# Shaping a nanobody against a monooxygenase reductase

The target is the reductase component of 4-nitrophenol 4-monooxygenase/4-nitrocatechol 2-monooxygenase from Actinomycetes, possibly a single domain of it. The site consists of strands and neighbouring loops that mix aromatic, aliphatic and charged side chains.

Target sequence: MTATPGLGNPQLASPDLLRSVFRQHAAGVAVITAQGCRPVGFTATSLTSVSAEPPVISFGVGLGSSSWPVLAESEHVGVHILGEHQQELAATFARSGAERFGAPTRWYEGPHGVPVLEGVLAWLVCRVVARVPAGDHRIVLAEAVVGDPSGAGRPLLYHQGRFNALRD

The binder is a nanobody (VHH) of 120 residues.

Starting sequence: EVQLLESGGGEVQPGGSLRLSCAASGFTSDWLLQSWYRQAPGKQREWVSVILRSGVTHYAESVKGRFTISRDNAKNTLYLQMSSLRAEDTAVYYCAKVPKGSTGRSFNYWGQGTLVTVKP

Computed backbone of the complex, before any changes:
């Protein structure tokens, strides 16, 4: 009996394996915002709809994130679904040390004082209900309280480490 | 440019009612959202209520059921009907509005505020 070497490549779990597997997972691109002394926010590909009744979403945030100190204390957060032409906005909110809320970012104070980004496909303001430990991250659970789903356009996607768009 | 002027503040007994108004002047009357905020002495400004361009309304939990936000688009005026007022409602009330914007600036216009005092 002979095994066929190299057919598949099973590996023990590691950070590299997890990253490699998740390169295959296509995701929408969101930006999460919160208001501290200054506004903060970050780009997330971990946004998930969890429940409809009550309406609950989740996202992950790293403990080392510059946004975490504000998110740790926030009662409300903003959630923004980005459109296909908002790659630069997504990059700005992903880049370490960026001036995320300076020009050219367009935003305003929304419900509960939460920063809301202009031009997105949809946004929610959510009330945080839990911050669940998950290794070097927290999973934030939040109940949607108000939002606007009526933005125009197609979604920004993330796949294979790159921004992508839907085909016509 | 755009100016917002609040009115209707004053002194009231507990359980009383007031109606606040916020008239906008200038050449824009198309708002993405219109909001009321308040600031009690020694406290941070807190959000109270919003009406979206669509007409959808939302309220802070502390005022839900007691306050009603509304607008008159023809008069370019925002309202806050306050009822069942309590001592903790004492604050300066601010109108804030976000235009449907064409420029890349910070986008909330603010009024100067109107004082509401609920006597103990």
């Amino acid at each position: 009996m002979t095994a066929t070497p190299g057919l598949g490549n099973p590996q023990l779990a590691s950070p590299d394996l997890l990253r490699s597997v998740f390169r295959q997972h296509a995701a929408g691109v969101a930006v999460i915002t919160a208001q501290g002394c200054r506004p903060v926010g970050f780009t997330a590909t971990s946004l998930t709809s969890v429940s409809a009744e009550p309406p609950v979403i989740s996202f992950g945030v790293g403990l080392g994130s510059s946004s975490w100190p504000v998110l740790a204390e926030s009662e409300h957060v903003g959630v923004h679904i980005l459109g296909e032409h908002q790659q630069e906005l997504a990059a700005t909110f992903a880049r370490s040390g960026a001036e995320r809320f300076g020009a050219p970012t367009r935003w305003y104070e929304g419900p509960h004082g939460v920063p809301v980004l202009e031009g997105v496909l949809a946004w929610l303001v959510c009330r945080v209900v839990a911050r669940v430990p998950a290794g070097d991250h927290r999973i934030v659970l939040a109940e949607a309280v108000v939002g606007d789903p009526s933005g125009a356009g197609r979604p920004l996607l993330y796949h294979q480490g790159r921004f992508n768009a839907l085909r016509d | 440019e755009v100016q917002l002027l609040e009115s209707g503040g004053g002194e009231v007994q507990p359980g009383g009612s007031l109606r606040l108004s916020c008239a906008a002047s200038g050449f824009t009357s198309d708002w993405l959202l219109q909001s009321w905020y308040r600031q009690a002495p020694g406290k941070q400004r807190e959000w109270v209520s919003v009406i979206l361009r669509s007409g959808v309304t939302h309220y802070a939990e502390s005022v839900k059921g007691r306050f009603t936000i509304s607008r008159d688009n023809a008069k370019n005026t925002l309202y806050l009907q306050m009822s069942s007022l309590r001592a903790e409602d004492t604050a300066v009330y601010y109108c804030a509005k976000v235009p449907k914007g064409s420029t890349g600036r910070s986008f909330n216009y603010w009024g100067q505020g109107t004082l509401v005092t609920v006597k103990p």

All structures and binding outcomes here come from computation rather than experiment. Numbering runs sequentially along each chain, without an antibody scheme.

At the start, the binder's CDR3 loop lies against target Arg106, Tyr108, Glu109 and Glu118. Its framework meets target residues Glu109 to His112, CDR1 touches Tyr108, and CDR2 reaches Pro111, His112, Val145 and Val146. Each trial changes the current lead, meaning the best binder so far.

## CDR3 beside target Arg106

Trial 1 makes p.Arg105Tyr, replacing an arginine that only grazes target Arg106. Computed binding goes down sharply, and the starting design stays. The variant cannot be placed on the target reliably, so contacts offer no explanation.

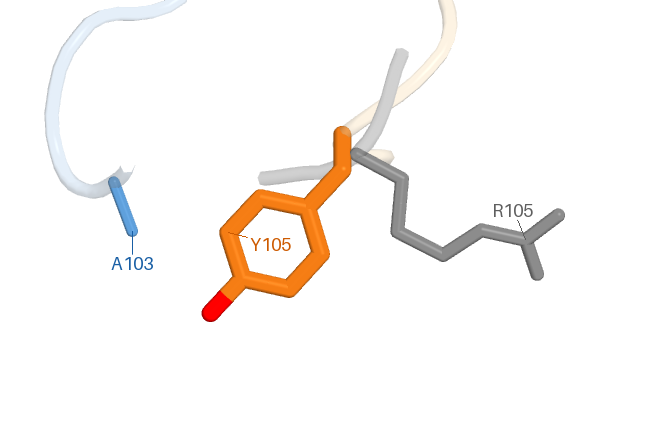
The change p.Arg105Tyr near target Ala103, with the old side chain in gray, the new one in orange and target residues in blue. These views use one predicted model apiece and draw its polar contacts as dashes; the discussion ignores those that don't recur across predictions.

Trial 2 makes p.Phe107Leu, where the phenylalanine rests against target Arg106 and Glu118. The variant is predicted to bind much more tightly and becomes the current lead. Leucine keeps those partners and adds target Trp107 and Tyr108, while binder Leu52 now meets target Trp123. A smaller, branched side chain probably settles against this strand more easily than a rigid ring.

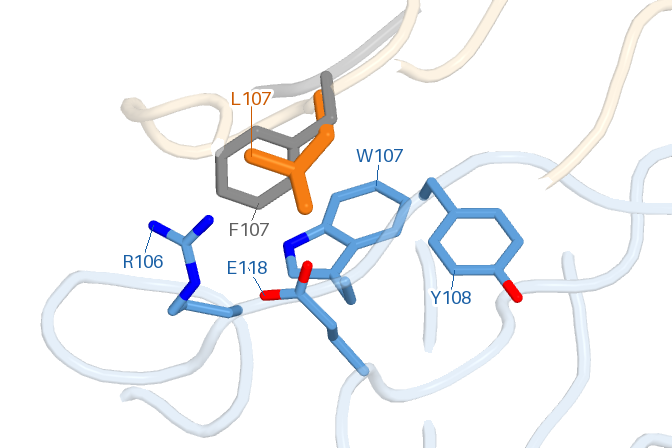
The change p.Phe107Leu with target Arg106, Trp107, Tyr108 and Glu118.

## Around target Trp123 and Tyr108

Trial 3 introduces p.Leu52Val at the CDR2 leucine that lies against target Trp123. Computed binding falls steeply, so leucine stays. Valine merely brushes target Val146, although binder Tyr37 gains a hydrogen bond to the backbone of target Gly110. The shorter side chain seems unable to reach the tryptophan's hydrophobic surface.

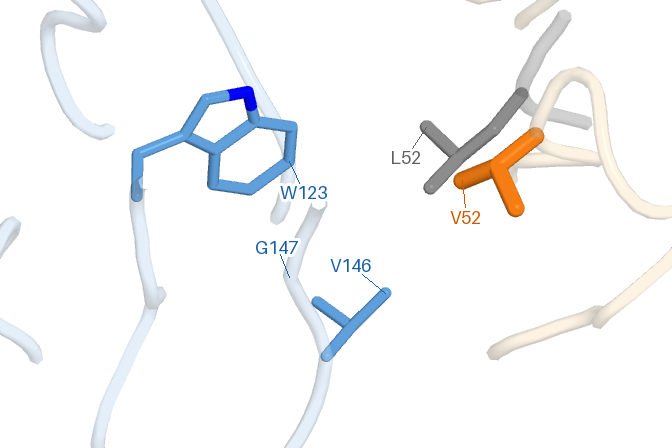
The change p.Leu52Val with target Trp123, Val146 and Gly147.

Trial 4 combines p.Val98Ile and p.Gly101Pro in CDR3. The valine contacts target Tyr108, and the glycine skims target Arg106 and Glu118. This design is predicted to bind far more weakly and is dropped. No dependable model of the complex emerges, and either added bulk or a stiffened loop could be responsible.

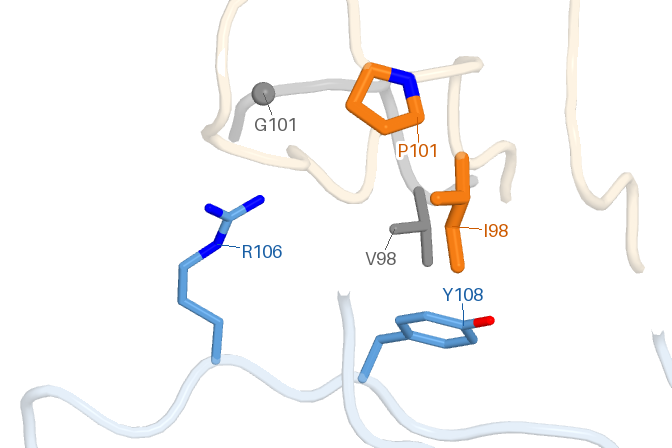
The changes p.Val98Ile and p.Gly101Pro with target Arg106 and Tyr108.

## CDR3 along the target loop and strand

Trial 5 repeats p.Arg105Tyr, now with Leu107 in the binder and the arginine lightly touching target Thr105 and Trp107. Computed binding is essentially unchanged, and the current lead stands. Tyrosine lies along target Ala103, Pro104, Thr105 and Arg106, and its backbone hydrogen-bonds to that of target Trp107. Elsewhere, binder Leu32 meets target Tyr108 and binder Tyr37 meets target Gly113, but binder Leu52 leaves target Trp123. These gains and losses may cancel.

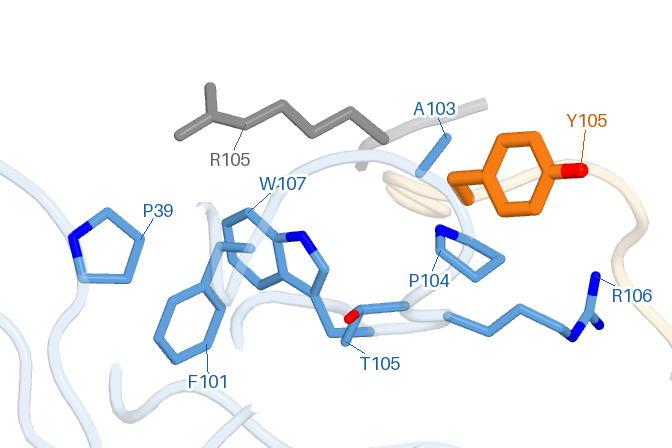
The change p.Arg105Tyr with target residues including Ala103 to Trp107.

Trial 6 makes p.Ser102Gly at a serine whose backbone hydrogen-bonds to target Arg106. Computed binding goes up, and this design takes over as the current lead. The same bond remains, so contacts alone do not explain the gain. Lacking a side chain, glycine may let the loop adopt its bound shape with less strain.

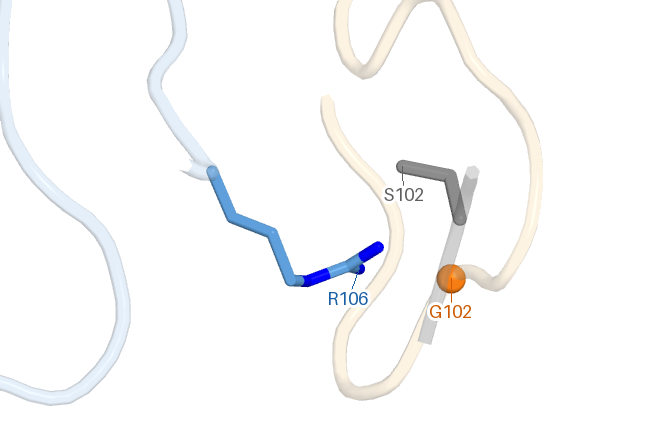
The change p.Ser102Gly beside target Arg106.

Trial 7 tests p.Val98Trp at the valine resting on target Tyr108. The variant is predicted to bind much more weakly, and valine is retained. Its position on the target is uncertain, but a plausible inference is that the large indole ring does not fit the space valine occupies.

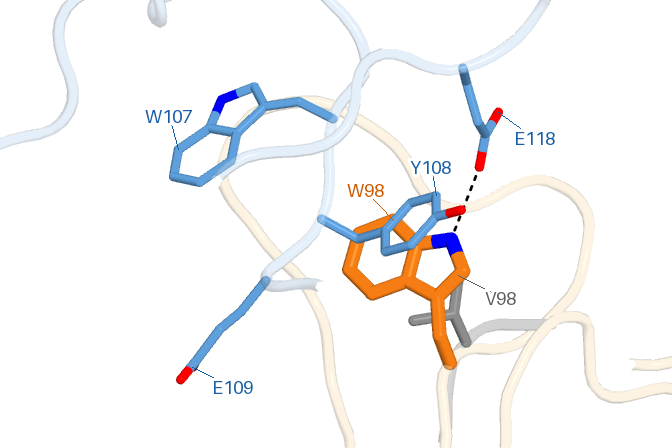
The change p.Val98Trp with target Trp107, Tyr108, Glu109 and Glu118.

Trial 8 pairs p.Lys100Pro with p.Gly102Ser. The lysine has no lasting target partner, and the glycine's backbone bonds to target Arg106. Computed binding drops a long way, and neither change is kept. Proline finds no steady partner either, and serine preserves the backbone bond. Binder Leu32 gains contact with target Tyr108, but binder Tyr37 and Leu52 lose target Glu109 and Trp123, respectively. An altered loop may shift the whole binder, though the effects of the two changes cannot be separated.

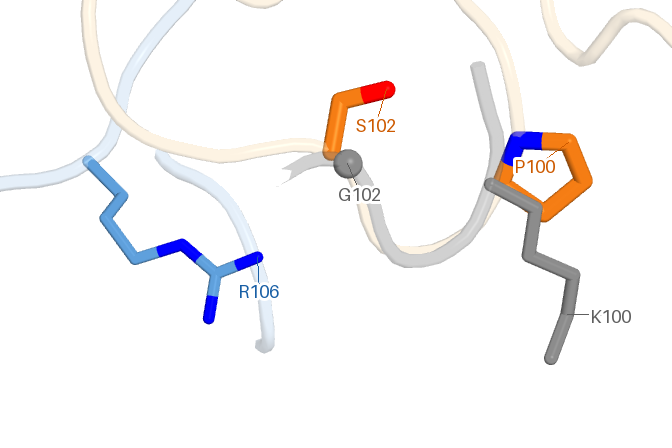
The changes p.Lys100Pro and p.Gly102Ser with target Arg106.

## The framework over target Pro111 and His112

Trial 9 makes p.Trp47Leu in the framework, where tryptophan covers target Pro111 and His112. Much weaker binding is predicted, so tryptophan stays. Leucine holds on to His112 only. Binder Leu33 picks up target Pro111, binder Tyr37 trades contact with target Glu109 for a hydrogen bond to the target's Gly110 backbone, and binder Leu107 loses target Glu118. The broad indole probably covers the proline and histidine rings better than leucine can.

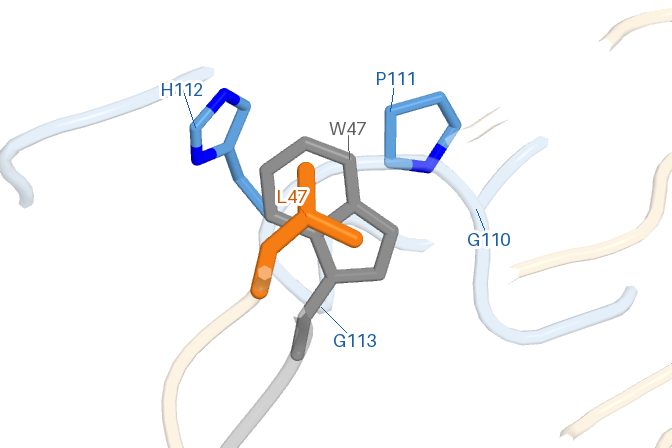
The change p.Trp47Leu with target Gly110, Pro111, His112 and Gly113.

## CDR3 around target Trp107

Trial 10 joins p.Arg105Tyr with p.Ser106Arg. In the current lead, the arginine just reaches target Ala103 and the serine makes no consistent target contact. The variant is predicted to bind more tightly, and both changes are carried forward.

Binder Tyr105 spreads over target Ala103 to Arg106 and forms a backbone-to-backbone hydrogen bond with target Trp107. The binder's new Arg106 also leans on that tryptophan, and binder Trp110 meets target Glu109. Wider coverage of the loop and strand likely helps, but this trial alone cannot assign the credit to either change.

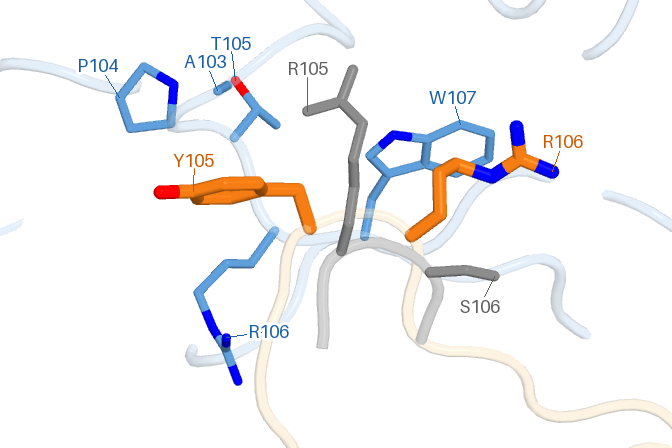
The changes p.Arg105Tyr and p.Ser106Arg with target Ala103 to Trp107.

Trial 11 makes p.Leu107Tyr. The leucine touches target Arg106, Trp107, Tyr108 and Glu118, and its backbone pairs with that of Trp107. Computed binding goes down markedly, leaving the current lead in place. Tyrosine keeps the backbone pairing and hydrogen-bonds to target Arg106 and Glu118, but no longer nestles against Trp107 or Tyr108. Binder Gly104 loses its backbone bond to target Arg106, and binder Tyr105 leaves target Thr105 and Arg106. The new polar bonds apparently cannot repay the disturbed fit.

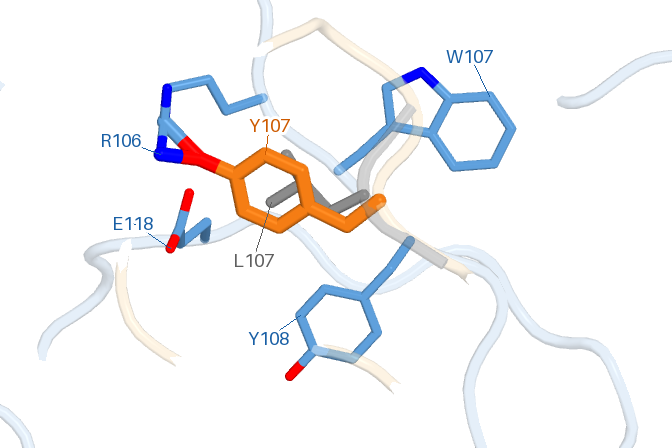
The change p.Leu107Tyr with target Arg106, Trp107, Tyr108 and Glu118.

Trial 12 introduces p.Asn108Ile, where asparagine contacts target Tyr108 and Glu109 and hydrogen-bonds to the latter's backbone. Predicted binding stays about level, and the change is not adopted. Isoleucine touches only Glu109. Binder Arg45 loses its salt bridge to that glutamate, binder Trp110 parts from it too, and binder Tyr105 leaves target Arg106. The contacts do not explain why these losses cost so little.

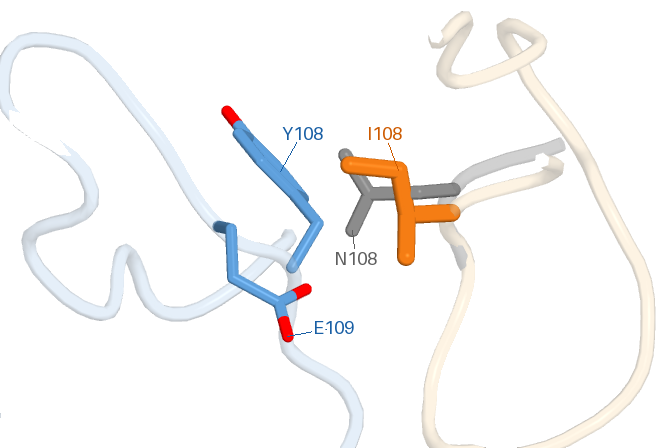
The change p.Asn108Ile with target Tyr108 and Glu109.

Trial 13 tests p.Gly102Tyr at the glycine whose backbone bonds to target Arg106. The design is predicted to bind far more weakly, and glycine remains. The bond survives, but binder Tyr105 loses target Thr105. Since serine also fares worse than glycine, this position probably benefits from flexibility or minimal bulk.

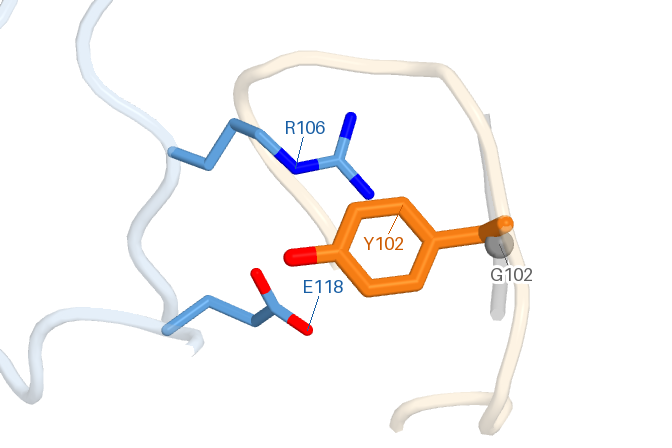
The change p.Gly102Tyr with target Arg106 and Glu118.

## Framework and CDR3 across target Ala103 to His112

Trial 14 applies p.Trp47Leu to the current lead, whose tryptophan still sits on target Pro111 and His112. Computed binding falls heavily, and the change is discarded. This time leucine touches both residues, and binder Leu33 also reaches target Pro111. Keeping the same partners is evidently insufficient, and the area or shape of the contact may matter more.

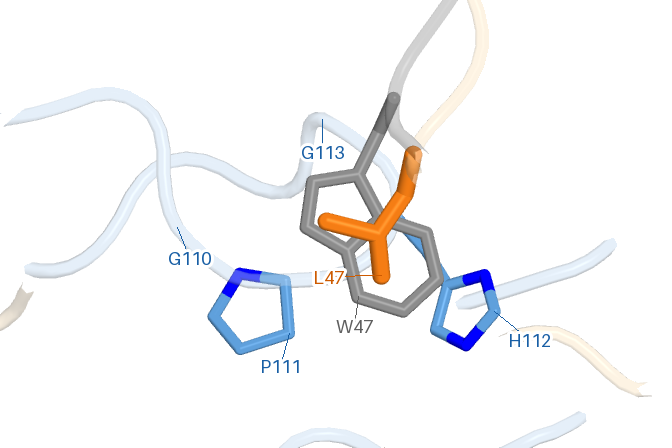
The change p.Trp47Leu beside target Gly110 to Gly113.

Trial 15 makes p.Leu107Phe, replacing the leucine that lies among target Arg106, Trp107, Tyr108 and Glu118. The variant is predicted to bind much more weakly, so leucine is kept. No reliable bound arrangement is found, but the result agrees with trials 2 and 11 in suggesting that aromatic rings fit poorly here.

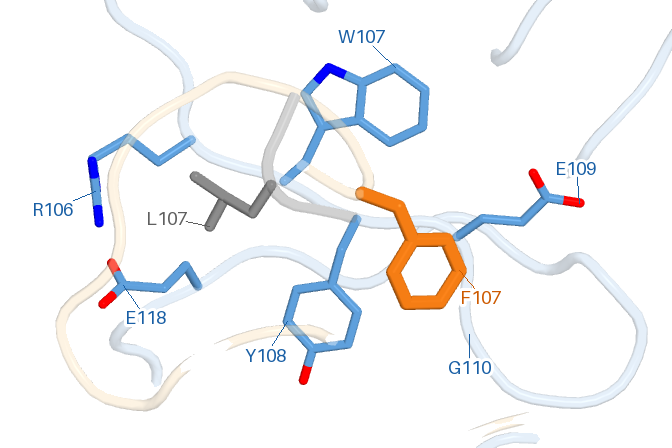
The p.Leu107Phe variant overlaid on the earlier design's pose, with target Arg106 to Gly110 and Glu118.

Trial 16 makes p.Arg106Ile at the binder arginine that leans on target Trp107. Computed binding hardly moves, and arginine stays. Isoleucine rests on the same tryptophan, which suggests that the positive charge is dispensable and a hydrocarbon surface serves equally well.

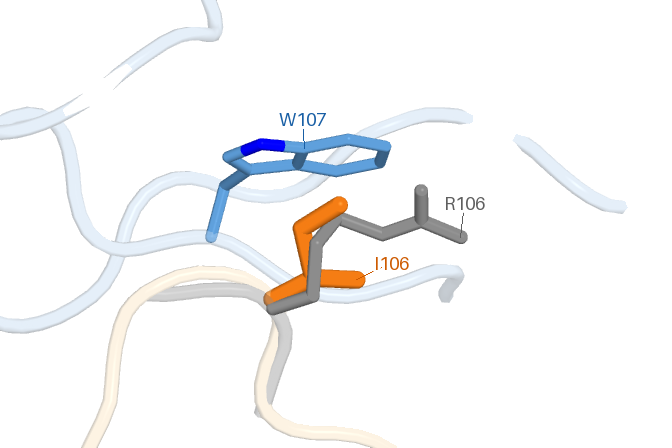
The change p.Arg106Ile beside target Trp107.

Trial 17 makes p.Tyr105Arg. The tyrosine covers target Ala103 to Arg106 and pairs its backbone with that of target Trp107. Computed binding goes down, so tyrosine is retained. Arginine preserves the backbone bond but loses the packing, implying that the ring itself contributes in this setting.

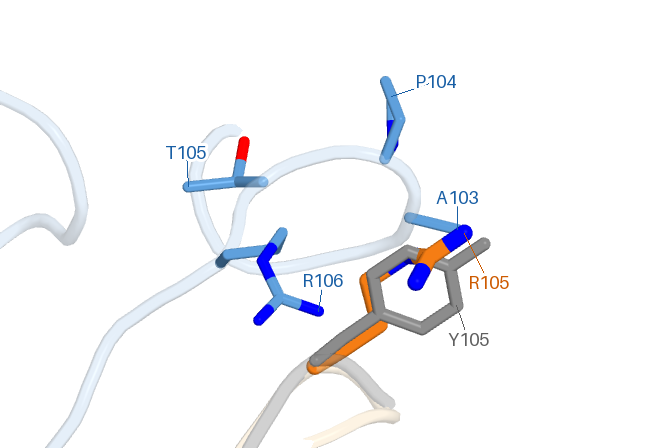
The change p.Tyr105Arg with target Ala103, Pro104, Thr105 and Arg106.

## The whole interface

The best design comes from trial 10 and carries p.Ser102Gly, p.Arg105Tyr, p.Ser106Arg and p.Phe107Leu. It is predicted to bind far more tightly than the starting nanobody, and its interface is modelled with confidence.

Final sequence: EVQLLESGGGEVQPGGSLRLSCAASGFTSDWLLQSWYRQAPGKQREWVSVILRSGVTHYAESVKGRFTISRDNAKNTLYLQMSSLRAEDTAVYYCAKVPKGGTGYRLNYWGQGTLVTVKP

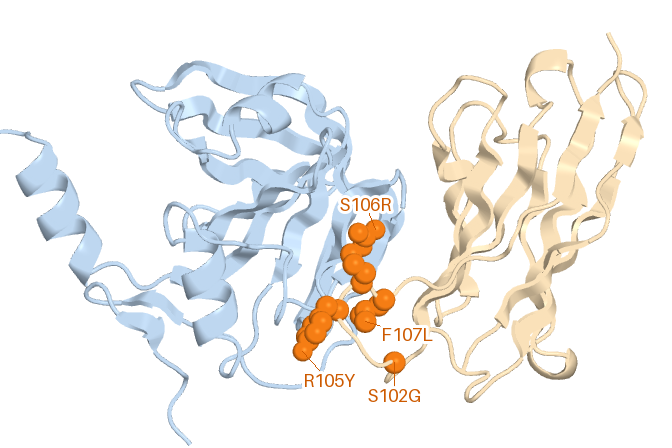
The final complex, with the target in pale blue, the binder in pale orange and side chains that differ from the start as orange spheres.

The predictions favor a CDR3 that pairs its backbone with target Trp107 and fits closely around it. That means leucine at binder position 107, glycine at 102, and a compact valine at 98 against target Tyr108. Tyrosine at binder position 105 covers the target loop, but its value depends on context: it is harmful in the starting design, neutral once Leu107 is present, and helpful alongside binder Gly102, Arg106 and Leu107. Binder positions 106 and 108 are more tolerant, each accepting isoleucine.

Outside CDR3, the predictions favor the binder's broad Trp47 over target Pro111 and His112, and its Leu52 reaching target Trp123. They argue against shrinking either residue, and against aromatic side chains at binder positions 98, 102 and 107, even when a ring brings extra hydrogen bonds.